# Designing a minibinder against the thioesterase THEM4

An exposed strand edge poses a mixed chemical problem. Its backbone needs precisely placed hydrogen-bond partners, its hydrocarbon side chains invite burial, and the charges around it are costly to strip of water. The site examined here, on acyl-coenzyme A thioesterase THEM4 from the bacterial candidate phyla, combined all of these features.

Target sequence: MSTKRNSNCFACGKDNPIGLHLEVESRDGVARVEFTPTSRYEGYSGYTHGGIISTLLDEVMAWAAKSLGIKTMTAELAVRFKEPVPIDKPIKIEGKITDIRKKLLYGESRIYDEKNKVLATATGKLVGME

Starting binder, 80 residues: SDEEELTEDQEEFFRDAIRFIRAQVARAKGKPVPIVFVEVDDDEDDYDNPPSVRFDPKTKTATVTMSARLRRKFARRLSQ

Modelled complex:
Amino acid sequence: MSTKRNSNCFACGKDNPIGLHLEVESRDGVARVEFTPTSRYEGYSGYTHGGIISTLLDEVMAWAAKSLGIKTMTAELAVRFKEPVPIDKPIKIEGKITDIRKKLLYGESRIYDEKNKVLATATGKLVGME
Amino acid sequence: SDEEELTEDQEEFFRDAIRFIRAQVARAKGKPVPIVFVEVDDDEDDYDNPPSVRFDPKTKTATVTMSARLRRKFARRLSQ
Repeated sequence: MSTKRNSNCFACGKDNPIGLHLEVESRDGVARVEFTPTSRYEGYSGYTHGGIISTLLDEVMAWAAKSLGIKTMTAELAVRFKEPVPIDKPIKIEGKITDIRKKLLYGESRIYDEKNKVLATATGKLVGME
Repeated sequence: SDEEELTEDQEEFFRDAIRFIRAQVARAKGKPVPIVFVEVDDDEDDYDNPPSVRFDPKTKTATVTMSARLRRKFARRLSQ
């Protein structure tokens, strides 16, 4: 039943035919996922669209917050695109909650390539819903 | 005063901050997580420094910033 509400999520919904189908692991304010972007997610030929990169970075921070029992909505997301993210190469995405200030949670996330080089980073301000 | 009830926002912050700290302790797997309190004059919404908690992964230290009044209530709940 709870998966039904998440089933059409663009990022993690299993039943969304155009979704990323992320299987995010999260515990104790940290979240991780592996993903291999396919040509469906291209921006420039051979490279992943910046919007997809941003979705990956945002999603892991939301899961990190959820692992603390806090449902959130992203109020601000700041992304730094350090290196192009090639399609058809696996990447690792990690996110964590770093600060809580009143109803705001602050998060950080990063994308790594196979050799643990940082390709992109983000910071986020997440608003607690409950 | 110390006997005033927490507001709804303060209750929510206490709940979330305690869960956050306990999550860091759980991730430490038996190693200590020092908790440092930084006291401020007031901790209401119009401060420059609202109540907060931050974790530094390099030092494995949780820093909690709040007024002395809130600190006493927070420390008691955290210890439970």

All structures and binding outcomes here were computed, and none was checked by experiment.

In the starting model, the binder's second strand hydrogen-bonded to the backbone of target Thr98 and Ile100. Its first helix lay across target Ile70, Ile97 and Ile100, reaching Lys103 at one end and Asp28 and Val30 at the other. Each variant was built on, and compared with, the best design so far, called the parent. Replacements always refer to binder residues.

## The paired strand and the neighboring helix

After Asp45→Gln + Ser52→Asp, the binder was predicted to show a large loss in affinity relative to the parent. Ser52, on the pairing strand, had rested against target Arg101, while Asp45, in the second helix, had no lasting contact. Aspartate might seem a natural partner for arginine, but it is generally a poor strand former. The variant could not be placed reliably on the target, so its contacts remained unknown.

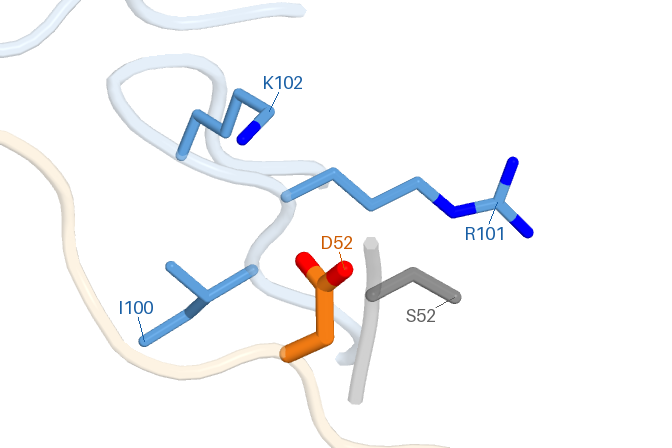
Ser52→Asp beside target Ile100, Arg101 and Lys102, with the old side chain gray, the new one orange and target residues blue. The close-ups each come from a single predicted structure, whose polar contacts are dashed; a bond that most other predictions lack is treated as absent in the text.

Phe13→Tyr + Pro57→Glu, when placed in the parent, shifted predicted binding sharply for the worse. Phe13, in the first helix, had lain against target Ile100 and Lys102, and the loop residue Pro57 had grazed Lys96. No dependable binding geometry emerged. Either a hydroxyl on a packed ring or the loss of a stiffening proline could have been responsible.

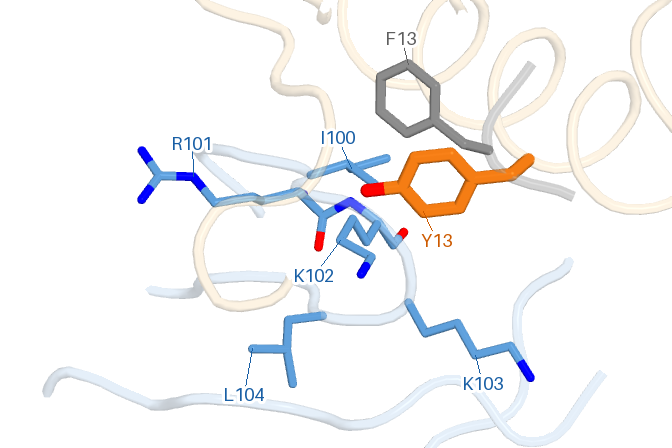
Phe13→Tyr, overlaid on the earlier design's pose, near target Ile100 to Leu104.

When it came to Arg27→Lys + Pro50→Asn, predicted binding got much worse. Arg27 had covered target Asp28 and Val30, and Pro50, in the loop before the pairing strand, had met Arg101 and Lys102. Lysine kept the charge but lacked arginine's flat guanidinium group, while asparagine removed a rigid ring. The complex became too uncertain to separate these effects.

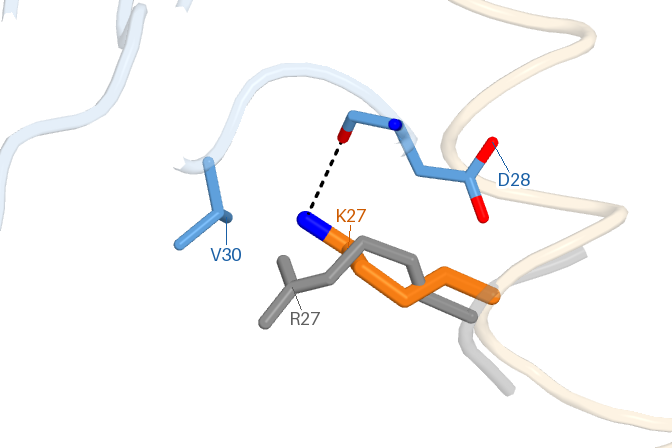
Arg27→Lys with target Asp28 and Val30.

After Ser52→Leu alone, predicted affinity fell far below the parent's. Serine's contact with target Arg101 gave way to an unresolved binding position. With aspartate also appearing in a much poorer variant, one inference was that this strand site preferred a small, neutral side chain.

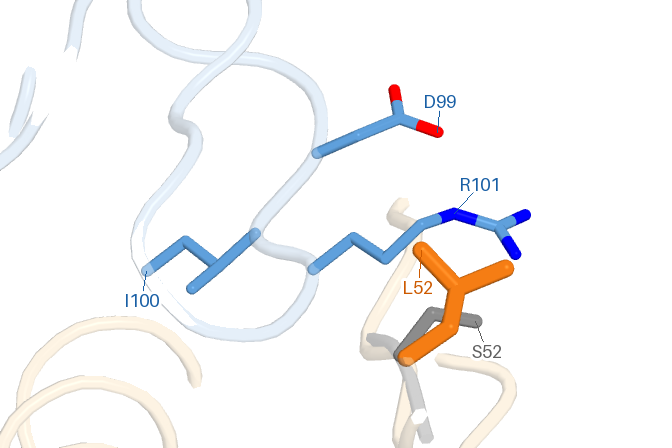
Ser52→Leu with target Asp99, Ile100 and Arg101.

## The lysine loop and the helix face

Glu12→Phe + Pro51→Val shifted modelled binding in a strongly unfavorable direction. Glu12, in the first helix, had formed a salt bridge with target Lys103, and the backbone of the loop residue Pro51 had hydrogen-bonded to that of Lys102. Valine could in principle make the same bond, but without proline's conformational restraint. No trustworthy complex showed which replacement mattered.

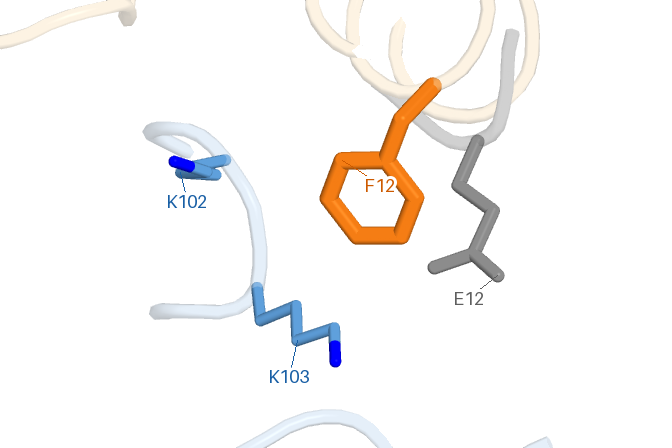
Glu12→Phe with target Lys102 and Lys103.

With Ala17→Ser + Asp45→Asn, predicted binding got far worse. Ala17 had only brushed target Ile100, and Asp45 had made no regular contact. Serine is more polar than alanine and less suited to a helix, which might have disturbed this face. The variant's placement was uncertain, and those sparse original contacts did not explain so large a loss.

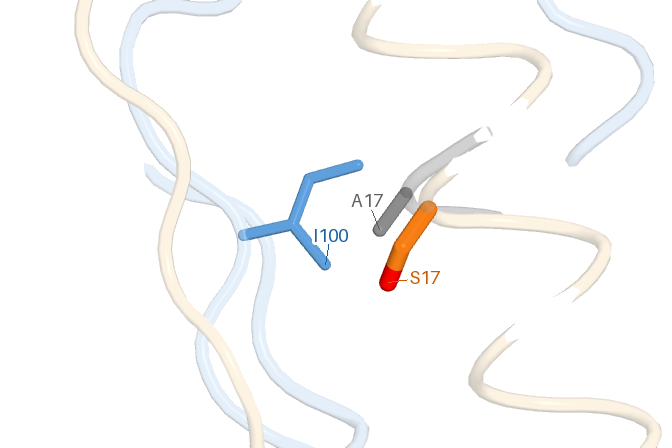
Ala17→Ser, overlaid on the earlier design's pose, beside target Ile100.

After Phe13→Gln + Pro51→Tyr, the binder was expected to lose much of the parent's affinity. The pair removed both the aromatic ring against target Ile100 and Lys102 and the proline bonded to the Lys102 backbone. Poorer hydrophobic cover and a looser loop were both plausible causes, since the model settled on no reliable arrangement.

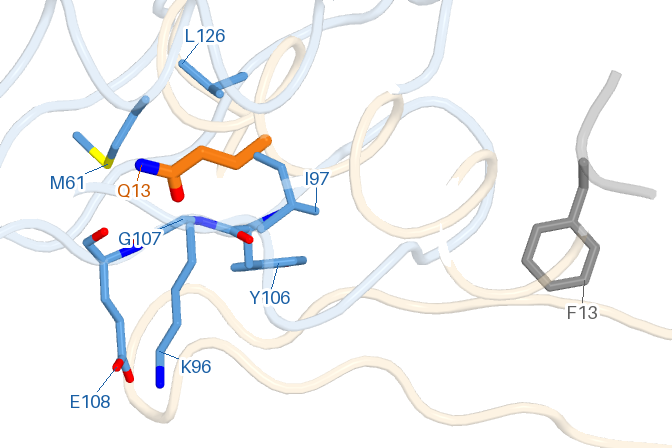
Phe13→Gln, overlaid on the earlier design's pose, with target Met61, Lys96, Ile97, Tyr106, Gly107, Glu108 and Leu126.

Arg27→Phe, when placed in the parent, shifted predicted binding unfavorably. Arginine had offered a hydrocarbon stem and a positive tip to the patch formed by target Val30 and Asp28. Phenylalanine could supply only the nonpolar part, and its contacts could not be established. Since the earlier lysine variant also lost ground, arginine's shape may have mattered alongside its charge.

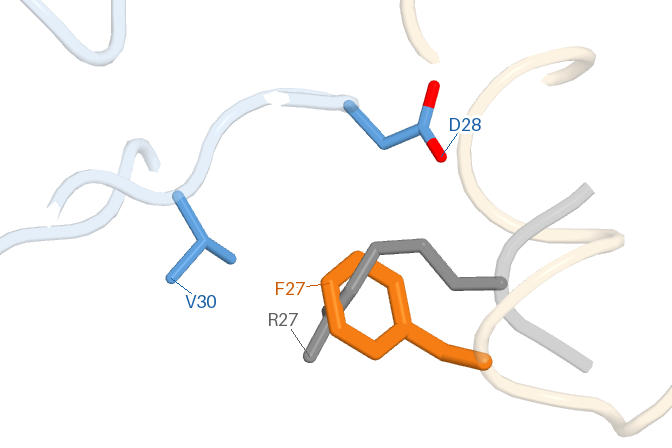
Arg27→Phe with target Asp28 and Val30.

## Around Ile100

When it came to Asp16→Tyr + Asp45→Gln, predicted binding got much better, and this variant became the parent. Asp16, in the first helix, had held a carboxylate against target Ile70 and Ile100. Tyr16 retained those neighbors and also reached Lys103, Leu105 and Gly128, while Gln45 still made no persistent contact. An aromatic ring plausibly suited this largely nonpolar surface better than a charge did, although neither replacement was tested alone.

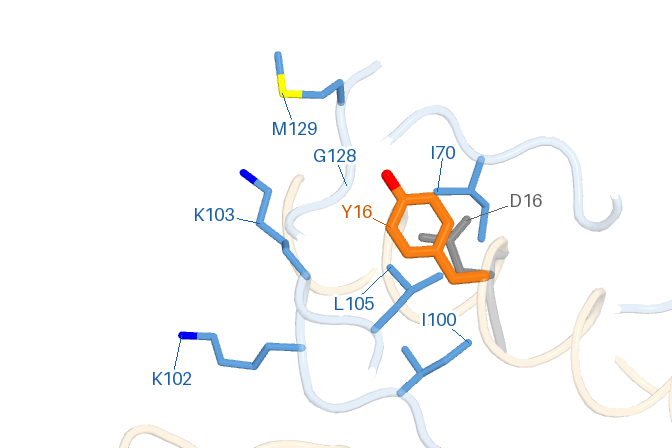
Asp16→Tyr among target Ile70, Ile100, Lys102, Lys103, Leu105, Gly128 and Met129.

After Phe13→Leu, the binder showed a large predicted loss in affinity against its new parent. Phenylalanine had covered target Ile100 and Lys102, whereas the leucine variant had no well-defined place on the target. This single replacement suggested that hydrophobicity was insufficient here, and that the ring's size or flatness mattered.

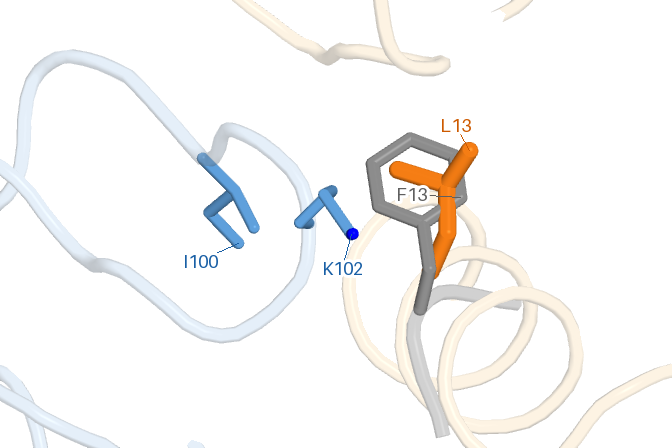
Phe13→Leu, overlaid on the earlier design's pose, with target Ile100 and Lys102.

Pro51→Glu moved predicted binding steeply downward. Despite the positive target residues nearby, the acidic variant yielded no credible complex. Proline's bond to target Lys102 had come from its backbone, so its ring probably served to hold the loop in shape. That reading also fitted the earlier valine and tyrosine variants.

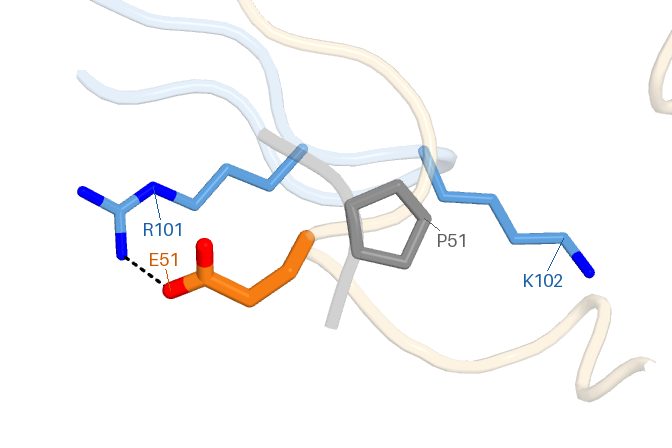
Pro51→Glu with target Arg101 and Lys102.

With Phe13→Gln + Ala23→Tyr, modelled binding got far worse. Phe13's cover over target Ile100 and Lys102 was removed, and a bulky ring replaced the methyl group that had sat against Asp28. The resulting geometry was unreliable. Because losing Phe13 could be so damaging by itself, this variant said little about position 23.

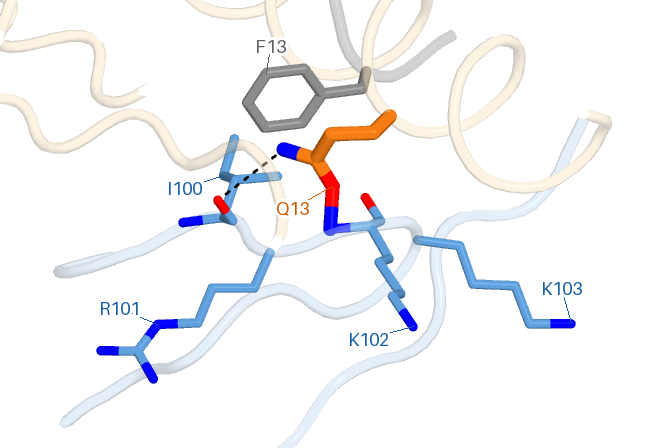
Phe13→Gln with target Ile100, Arg101, Lys102 and Lys103.

After Ala26→Lys + Val53→Ile, predicted affinity dropped below the parent's. Lys26, in the first helix, lay against target Asp28, which alanine had scarcely reached. Ile53 preserved valine's backbone hydrogen bond and packing with target Ile100, and binder Asp9 gained a salt bridge to Lys102. These contacts did not explain the loss, a reminder that added contacts need not improve a design.

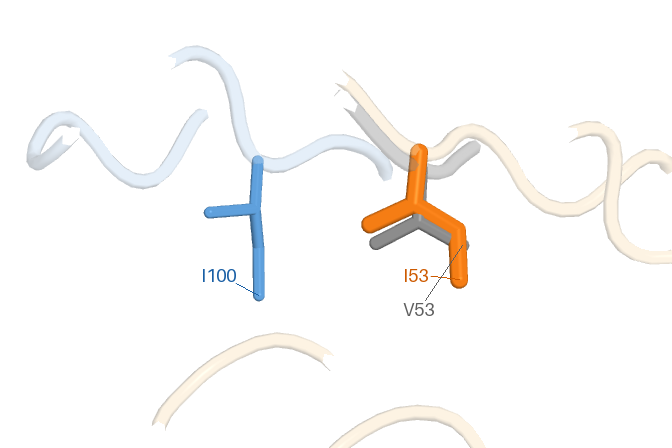
Val53→Ile against target Ile100.

## The polar rim and outlying positions

Glu12→Thr, when placed in the parent, shifted predicted binding favorably and was carried forward. Threonine gave up the salt bridge to target Lys103 but still leaned on that residue, while binder Arg15 gained a hydrogen bond to the backbone of target Glu130. Exposed salt bridges often contribute little because water competes for both charges. Removing the glutamate may also have freed Arg15, about one helical turn away, to face the target.

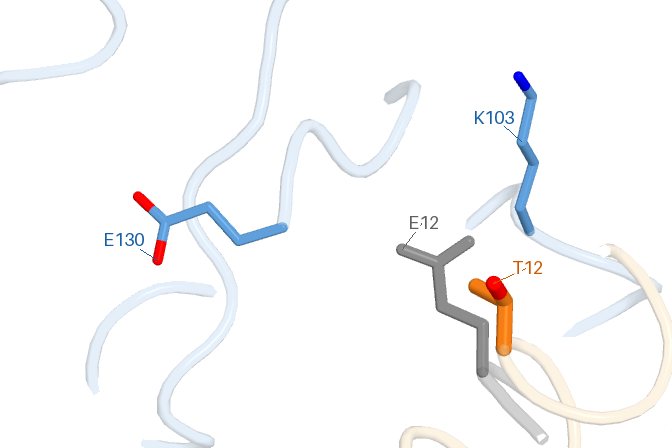
Glu12→Thr with target Lys103 and Glu130.

When it came to Asp48→Lys + Val53→Ile, predicted binding stayed about where it was, and the parent was retained. Asp48, in the second helix, had skimmed target Arg101, and lysine made no lasting contact. Ile53 again reproduced valine's interactions with Ile100. This hinted that either beta-branched residue could serve on the strand, and that Lys26 might have caused the earlier loss, though the parents differed.

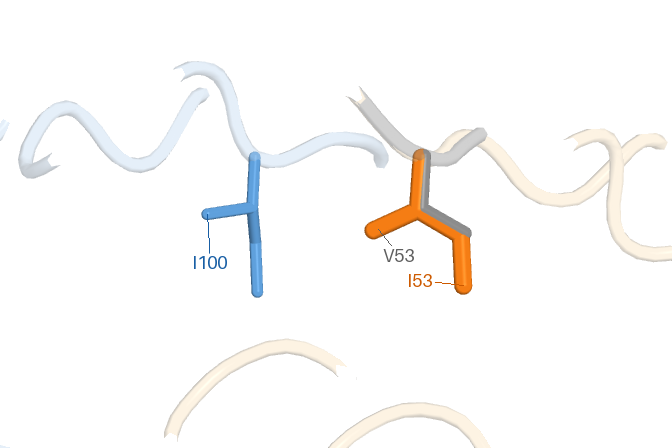
Val53→Ile beside target Ile100.

After Glu3→Asp + Asp42→Glu, the binder showed predicted parity in affinity with the parent, which stayed in place. Both replacements preserved charge, and neither site, in the N-terminal loop and second helix respectively, engaged the target before or after. A new hydrogen bond from the backbone of binder Asp48 to target Arg101 brought no evident benefit.

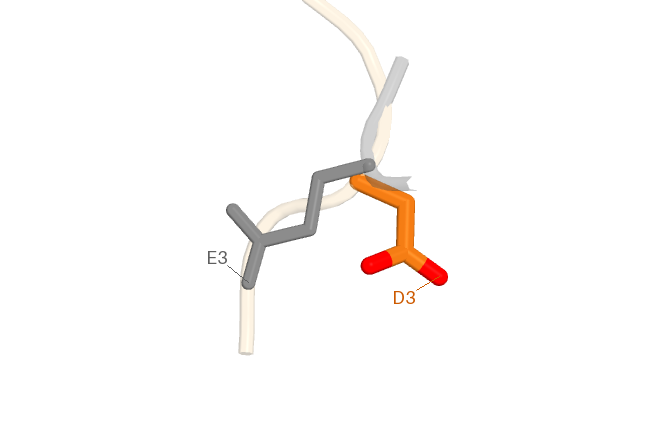
Glu3→Asp, with no target residue close enough to be drawn.

Ala62→Leu left predicted binding essentially unchanged and was not adopted. Neither side chain at this position in the third strand made sustained contact with the target, so the added hydrocarbon apparently had no target surface to bury.

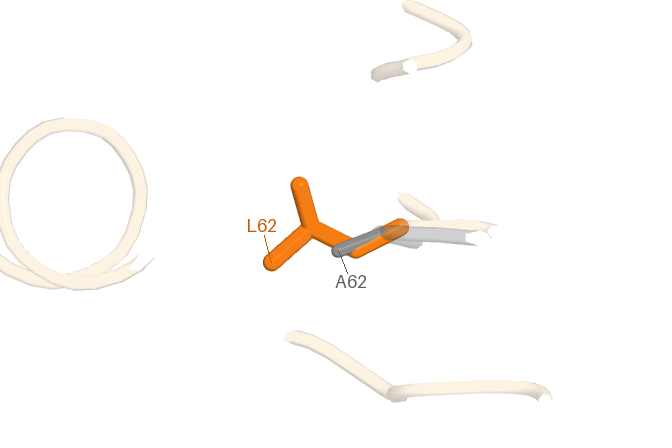
Ala62→Leu, with no target residue near enough to show.

With Asp9→Glu, modelled binding stayed about level, and the parent was kept. Both acids, early in the first helix, packed against target Lys102 and formed a salt bridge with it; a flexible lysine could presumably accommodate either length. Binder Tyr16 lost its hydrogen bond to the target Glu130 backbone without an apparent net cost.

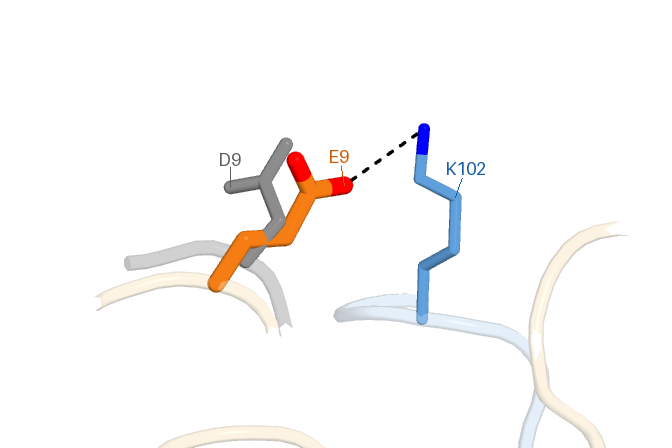
Asp9→Glu with target Lys102.

After Phe13→Tyr + Arg19→Gln, the binder showed a predicted loss in affinity relative to the parent. Tyr13 kept the ring's contacts with target Ile100 and Lys102. Arg19, on the same helix, had hydrogen-bonded to the backbone of target Gly69, whereas the shorter glutamine merely grazed Leu68. Binder Pro50 also lost contact with Arg101. The missing hydrogen bond offered one explanation, but tyrosine's hydroxyl could not be excluded.

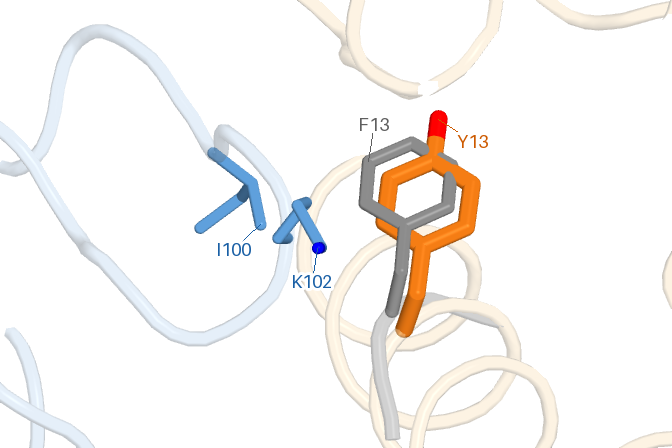
Phe13→Tyr with target Ile100 and Lys102.

## The interface as a whole

The best design carried Glu12→Thr + Asp16→Tyr + Asp45→Gln. It was predicted to bind far better than the starting binder, and its interface was modelled with confidence.

Final binder sequence: SDEEELTEDQETFFRYAIRFIRAQVARAKGKPVPIVFVEVDDDEQDYDNPPSVRFDPKTKTATVTMSARLRRKFARRLSQ

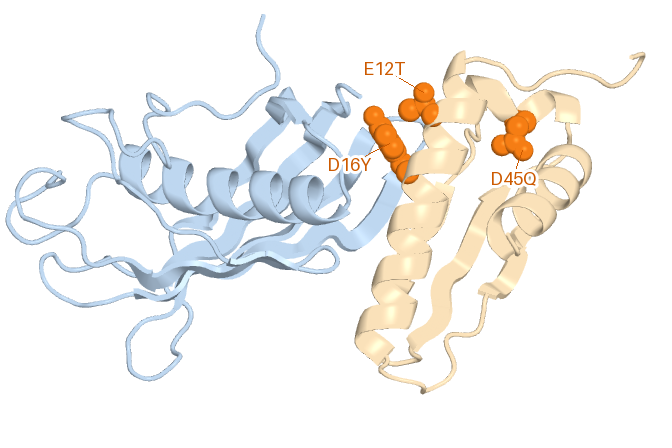
The final complex, with the target pale blue, the binder pale orange and side chains that differ from the start as orange spheres.

The predictions favored a binder that paired with the target's strand edge and covered the adjoining hydrophobic surface. Binder Pro51, Val53 and Phe55 supplied backbone hydrogen bonds to target Lys102, Ile100 and Thr98, respectively. The preferred side chains were a rigid proline at 51, a small serine at 52 and valine, or possibly isoleucine, at 53. On the helix, the best model surrounded target Ile100 with aromatic rings: Phe13, Tyr16 and Phe20, the last never varied.

At the rim, the predictions favored threonine over glutamate at 12, either acid at 9 facing target Lys102, and arginine at 27 over Asp28 and Val30. Arg15 and Arg19 reached the target backbone at Glu130 and Gly69, though their individual worth was untested. The clearest changes to avoid were shrinking Phe13, replacing Pro51, putting leucine at 52 and making position 27 purely hydrophobic. A nearby opposite charge was not, by itself, a good guide to which side chain this target preferred.